# Reading mutations in a minibinder against CAAU_1667

The target is the bacterial UPF0102 protein CAAU_1667, modelled with this sequence: MFNKKKLGYLGEEIASRYLINKGYLIIQKNFRTKFGEIDIIARDGRYLVFVEVKLRKSLNLGYPREAVDYYKQQRIRNLANLYLAKKRIKDAFIRFDVVEIMLDENENVKSIYLIQNAFE

The starting design is a minibinder of 69 residues: DDLDRIRAFFESEKRKADSAEVEVKDLGDFLFIRMEFRNKSAPVPKVFLAVYNKRTGRGDIFPVEVVIR

Predicted structure:
């Protein structure tokens, strides 16, 4: 069993390798500020893409899968704006993607699912 | 052990292809295995990503859509 920090690192590496195979160019991982972190920043064609990695173990039946968290969406938007300002990027096509990784109870990877343009 | 199954998958697909490549990235507890198969009759290669858990000996193979740019 992996601890939470090791699972986070693994999830980001799995997502990064999956995205590279999908033709993304990884610009930066773990853009950290005192207000939070963006997991992966990448290019996909003309888009500058901010990627959230969701690592989930098998869901208990009966629990609703929470959709994209509204407050987390807002935080990611704010962090993306900070990144743009820091890098002095004025004209960019922006997209927010989610990579969802499902693990079984033994932490084997069961699915990798890319949700492009997951929110606006 | 699923590494043997992944190898068998690669060899099976290699026999059907004009060329094949494999790239392995070792990330400690996981191996990421990229398998690429090309046929002269197809405009893009077939790409598969295998994710193998070294701790459990389990792995799965995920097809990856390749886009022409």
């Amino acid at each position: 069993m992996f601890n939470k920090k090791k699972l986070g690192y693994l999830g980001e590496e799995i997502a990064s390798r999956y995205l590279i195979n999908k033709g993304y160019l990884i610009i930066q991982k773990n853009f950290r500020t005192k207000f939070g972190e963006i997991d992966i920043i990448a290019r996909d064609g003309r888009y500058l893409v901010f990627v959230e990695v969701k690592l989930r173990k098998s869901l208990n039946l009966g629990y609703p899968r929470e959709a994209v968290d509204y407050y987390k969406q807002q935080r990611i938007r704010n962090l993306a704006n900070l990144y743009l300002a820091k890098k002095r990027i004025k004209d960019a096509f922006i997209r927010f993607d989610v990579v969802e990784i499902m693990l079984d109870e033994n932490e084997n990877v069961k699915s990798i699912y890319l949700i492009q343009n997951a929110f606006e | 052990d699923d590494l043997d199954r992944i190898r068998a998958f690669f060899e099976s697909e290699k026999r059907k292809a004009d060329s094949a490549e494999v790239e392995v990235k070792d990330l400690g507890d996981f191996l990421f295995i990229r398998m690429e198969f090309r046929n002269k009759s197809a405009p893009v290669p077939k790409v598969f990503l295998a994710v193998y858990n070294k701790r459990t000996g389990r792995g799965d193979i995920f097809p990856v859509e390749v886009v022409i740019r």

On the target, the site combines a helical stretch from Lys6 to Lys22 with a loop and strand from Asn106 to Ile112, along with Asp44. The binder faces it with four strands and their loops. All structures and binding changes described here come from computational prediction, with no laboratory measurement behind them. Each step makes one mutation in the best design so far and is compared with that design.

## R55S

What happens when serine replaces Arg55 in a binder loop? Predicted affinity falls, and arginine stays. Arg55 forms a hydrogen bond to the backbone of target Asn106 and a salt bridge with Glu107. Serine is probably too short for the first and lacks the charge for the second, though the variant cannot be placed reliably on the target.

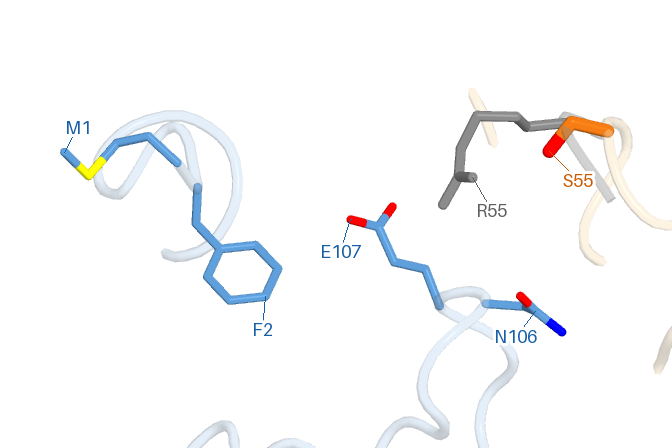
R55S near target Asn106 and Glu107, with the old side chain in gray, the new one in orange and target residues in blue. In every panel, a dashed line is a polar contact in that particular model; only those that persist from model to model count as bonds in the text.

## R34N

How does the binder fare with asparagine in place of Arg34, on its second strand? Predicted affinity rises, and R34N is carried forward. Arginine both rests against target Asn21 and hydrogen bonds to it, while asparagine keeps just the bond.

Elsewhere, binder Lys25 gains a salt bridge with target Glu13, binder Asn53 gains a hydrogen bond to the backbone of target Asn106, and binder Leu49 loses contact with target Tyr18. The shorter side chain may let the strands settle differently against the site.

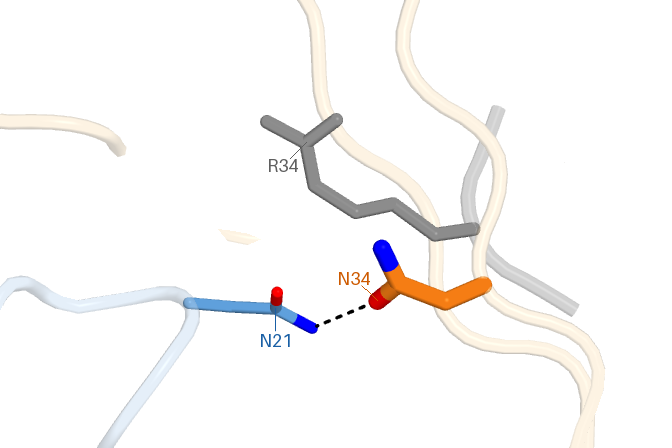
R34N beside target Asn21.

## V67P

What does proline do in place of Val67, in the loop that forms the binder's tail? It brings a large rise in predicted affinity and is kept. Valine has no lasting contact with the target, whereas proline lies against target Lys22. Its ring also restricts the backbone, which may hold the tail in a shape suited to the end of the target helix.

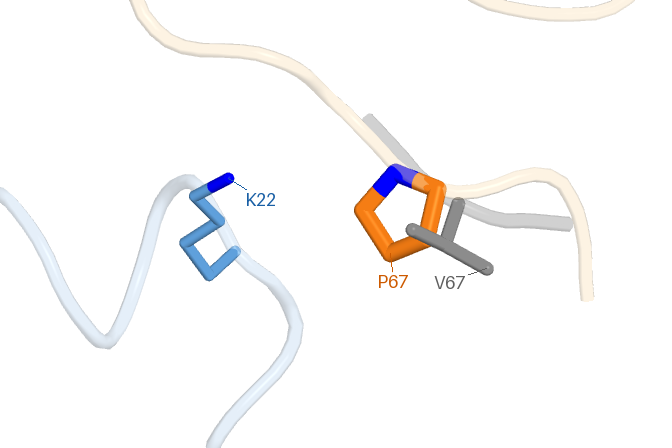
V67P beside target Lys22.

## R55E

What if the binder's loop residue Arg55 becomes glutamate? Predicted affinity falls steeply, so the mutation is dropped. At this stage arginine donates a hydrogen bond to the backbone of target Asn106, which glutamate's side chain cannot do. The variant's placement is uncertain, but a negative charge near target Glu107 could add repulsion that serine would not.

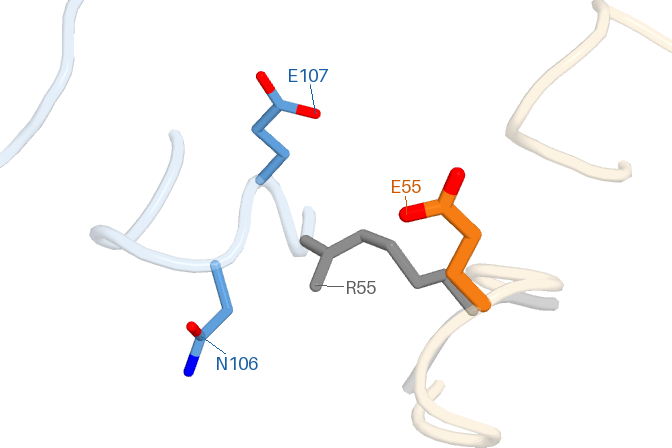
R55E near target Asn106 and Glu107, with the variant laid onto the earlier design's pose.

## F30M

How does methionine compare with Phe30 on the binder's second strand? The result is a large fall in predicted affinity, and phenylalanine remains. The ring sits against target Leu10, while methionine reaches both Leu10 and Phe2. The contacts alone do not explain the loss, although a flexible chain may fill this space less well than a flat, rigid ring.

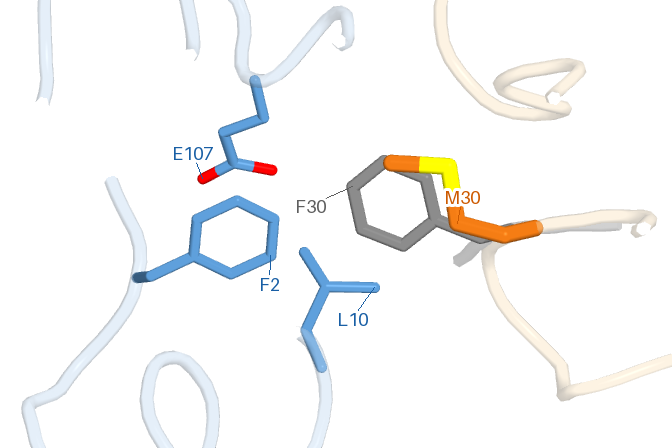
F30M among target Phe2, Leu10 and Glu107.

## R58T

What follows from putting threonine in place of Arg58, on the binder's fourth strand? Predicted affinity falls sharply, and Arg58 is retained. Arginine lies along target Asn108, and the threonine variant has no dependable bound arrangement. A short, branched side chain plausibly cannot reach that part of the target loop.

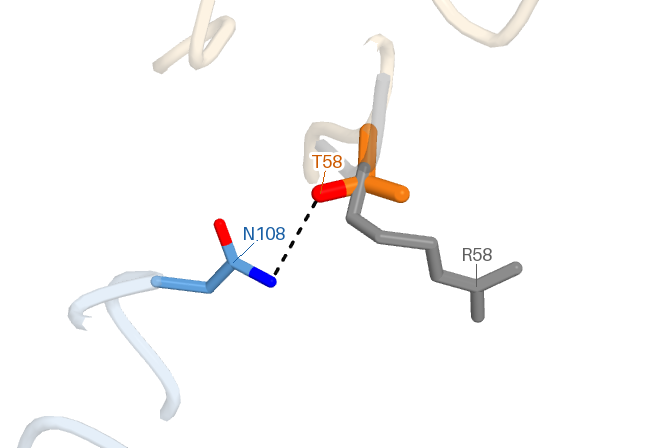
R58T beside target Asn108.

## V66W

And tryptophan for Val66, in the binder's tail? Predicted affinity falls by a wide margin, so valine stays. Valine only grazes target Asn21, whereas tryptophan presses against it. More contact need not mean a better fit: the bulky ring may disturb how the neighboring tail residues lie.

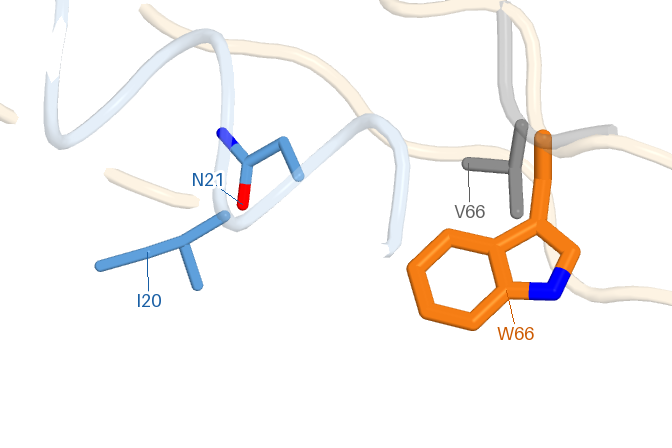
V66W near target Ile20 and Asn21.

## F30Y

What comes of changing Phe30 to tyrosine on the binder's second strand? Predicted affinity rises, and Tyr30 joins the best design so far. The ring still meets target Leu10, and the added hydroxyl makes a hydrogen bond to the backbone of target Glu107. Together with the methionine result, this suggests that the position suits an aromatic ring, with a polar tip helping it link the target's helix and loop.

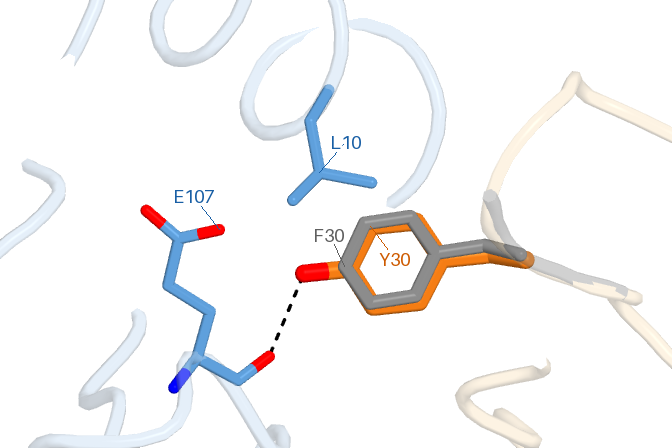
F30Y with target Leu10 and Glu107.

## F48Y

What does the same exchange do at Phe48, on the binder's third strand? Predicted affinity is about the same, and phenylalanine is left in place. Neither residue touches the target consistently, so the hydroxyl appears to have no partner across the interface.

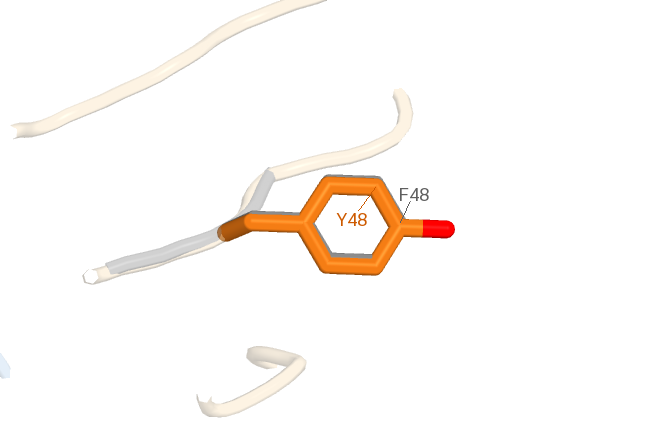
F48Y, with no target residue close enough to be drawn.

## V64I

How does the design respond when Val64, in the binder's tail, becomes isoleucine? Predicted affinity holds steady, and Val64 stays. Both side chains nestle among target Tyr18, Asn21 and Lys22. Valine seems to cover this patch already, leaving little for an extra carbon to add.

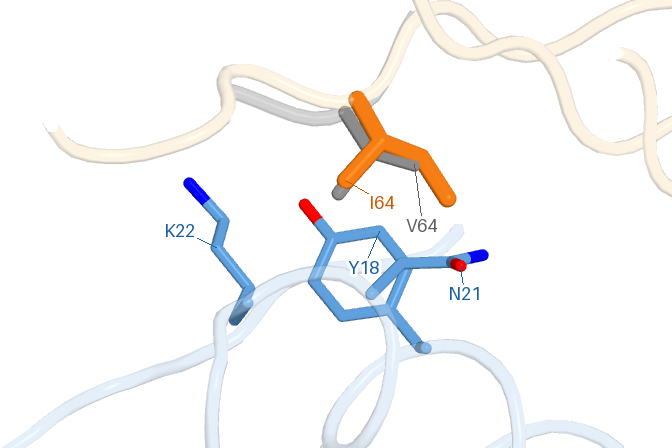
V64I among target Tyr18, Asn21 and Lys22.

## V66L

What about leucine in place of the tail's Val66? Predicted affinity falls, and the mutation is set aside. Valine's light touch on target Asn21 gives way to leucine leaning on target Lys22. That lysine already meets binder Val64, Glu65 and Pro67, so leucine may be disturbing an existing arrangement.

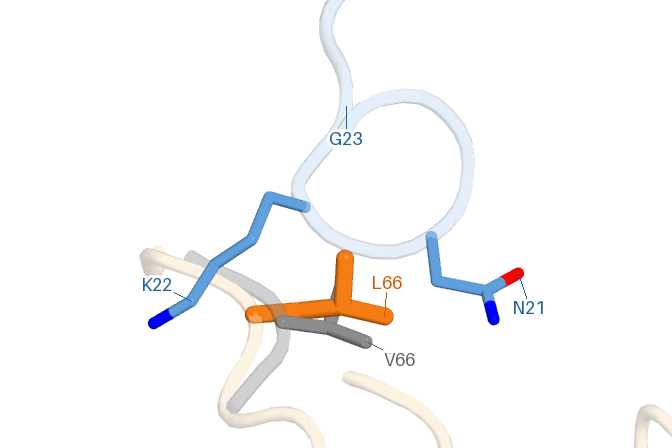
V66L near target Asn21, Lys22 and Gly23.

## R58K

Where does lysine in place of Arg58 leave the binder's fourth strand? There is little change in predicted affinity, and arginine is kept. Lysine lies against target Asn108 just as arginine does. Given the threonine result, a long, positively charged side chain seems to suit this position, though these variants do not separate length from charge.

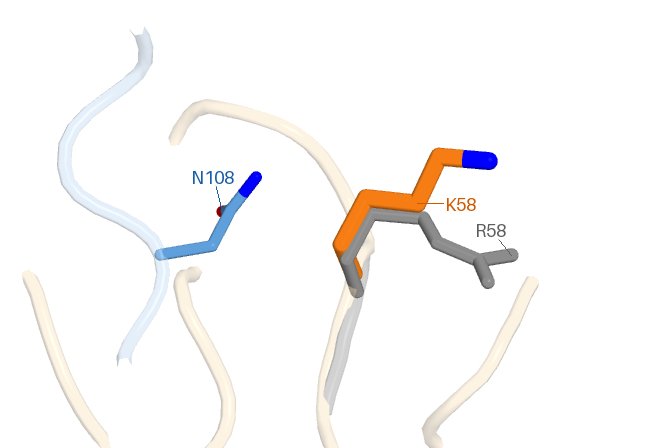
R58K beside target Asn108.

## E65D

What is the effect of aspartate in place of Glu65, in the binder's tail? Predicted affinity stays about level, so Glu65 remains. Either residue forms a hydrogen bond to target Lys22 through its own backbone, which probably explains why shortening the side chain matters so little.

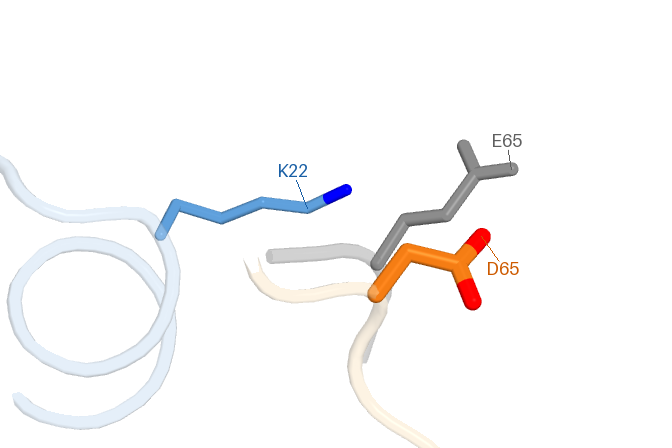
E65D beside target Lys22.

## N53Y

What happens if Asn53, on the binder's third strand, becomes tyrosine? Predicted affinity falls a long way, and asparagine is retained. Asn53 makes hydrogen bonds to target Asn108 and to the backbone of Asn106 and Glu107. The tyrosine variant gives no trustworthy picture of the complex, but a large ring is unlikely to reproduce the bonds of a compact amide tucked against a loop.

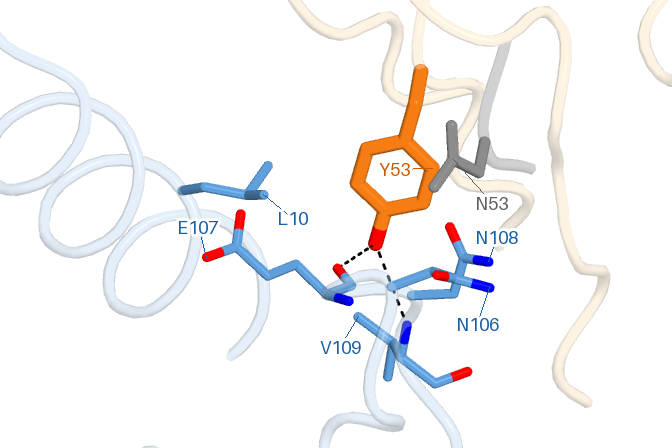
N53Y with target Leu10 and the loop from Asn106 to Val109.

## V66D

How does aspartate fare in place of the tail's Val66? Predicted affinity falls, leaving valine in place. A glancing contact with target Asn21 is exchanged for an equally faint one with Lys22, which explains little. Since tryptophan, leucine and aspartate all do worse, valine's branching close to the backbone may help shape the tail.

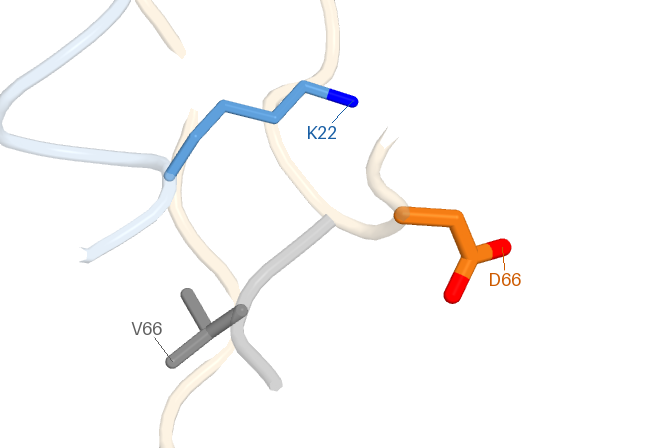
V66D near target Lys22, with the old binder laid onto the new pose.

## F32L

What does leucine do in place of Phe32, on the binder's second strand? Predicted affinity rises sharply, and the mutation is kept. Phenylalanine contacts target Leu10, Glu13 and Ile14, while leucine keeps Glu13 and Ile14.

Meanwhile, binder Val51 comes into contact with target Ile14, and binder Lys25 no longer sits close to the like charge of target Arg17. The smaller side chain may allow the strands to seat more snugly on the helix.

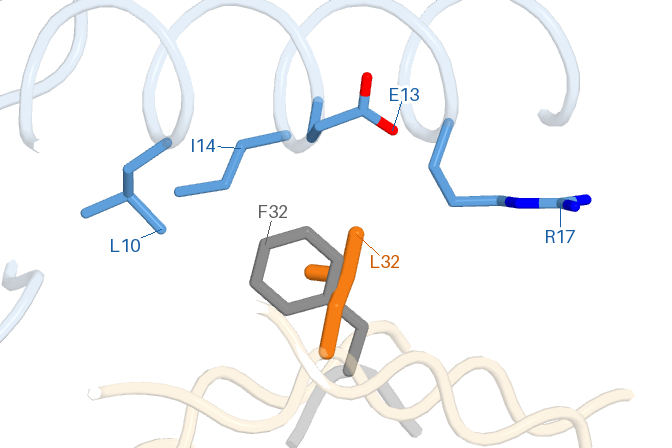
F32L among target Leu10, Glu13, Ile14 and Arg17.

## The design with R34N, V67P, F30Y and F32L

The best design overall carries these four mutations, and its predicted affinity is far above that of the start.

Its sequence is: DDLDRIRAFFESEKRKADSAEVEVKDLGDYLLINMEFRNKSAPVPKVFLAVYNKRTGRGDIFPVEVPIR

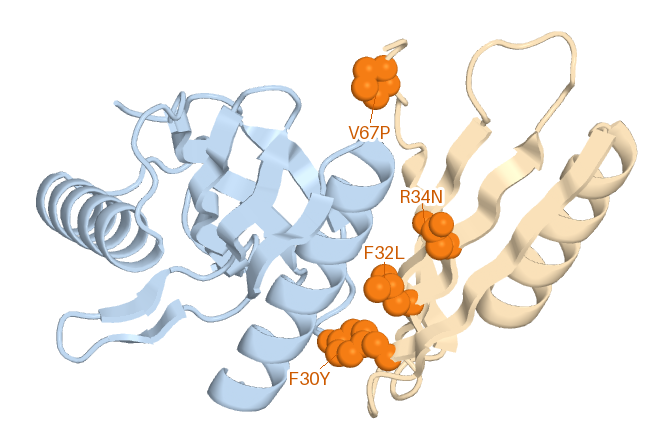
The whole final complex, with the target in pale blue, the binder in pale orange and the side chains that differ from the start as orange spheres.

## What this target wants from a binder

Along the target helix, the predictions favor side chains of well-matched size on the binder's second strand. Position 30 suits an aromatic ring against target Leu10, preferably tyrosine, which also bonds to the backbone of Glu107. Leucine is favored over phenylalanine at 32, facing target Glu13 and Ile14, and asparagine over arginine at 34, facing target Asn21.

At the target loop from Asn106 to Asn108, they favor a compact amide at binder position 53, arginine at 55, and arginine or lysine at 58. Around target Lys22, the binder's tail does best with valine or isoleucine at 64, either acidic residue at 65, valine at 66 and proline at 67.

The final model also places binder Phe62 across target Val109 to Ile112. Salt bridges join binder Glu23, Lys25, Asp29, Asp60 and Arg69 to target Arg17, Glu13, Lys6, Lys110 and Asp44, respectively. None of these binder positions is varied here, so their individual importance is untested.

The predictions argue against methionine at binder position 30, tyrosine at 53, serine or glutamate at 55, threonine at 58, and tryptophan, leucine or aspartate at 66. Overall, they favor preserving the hydrogen bonds to the target loop and choosing side chains that leave their neighbors room to fit.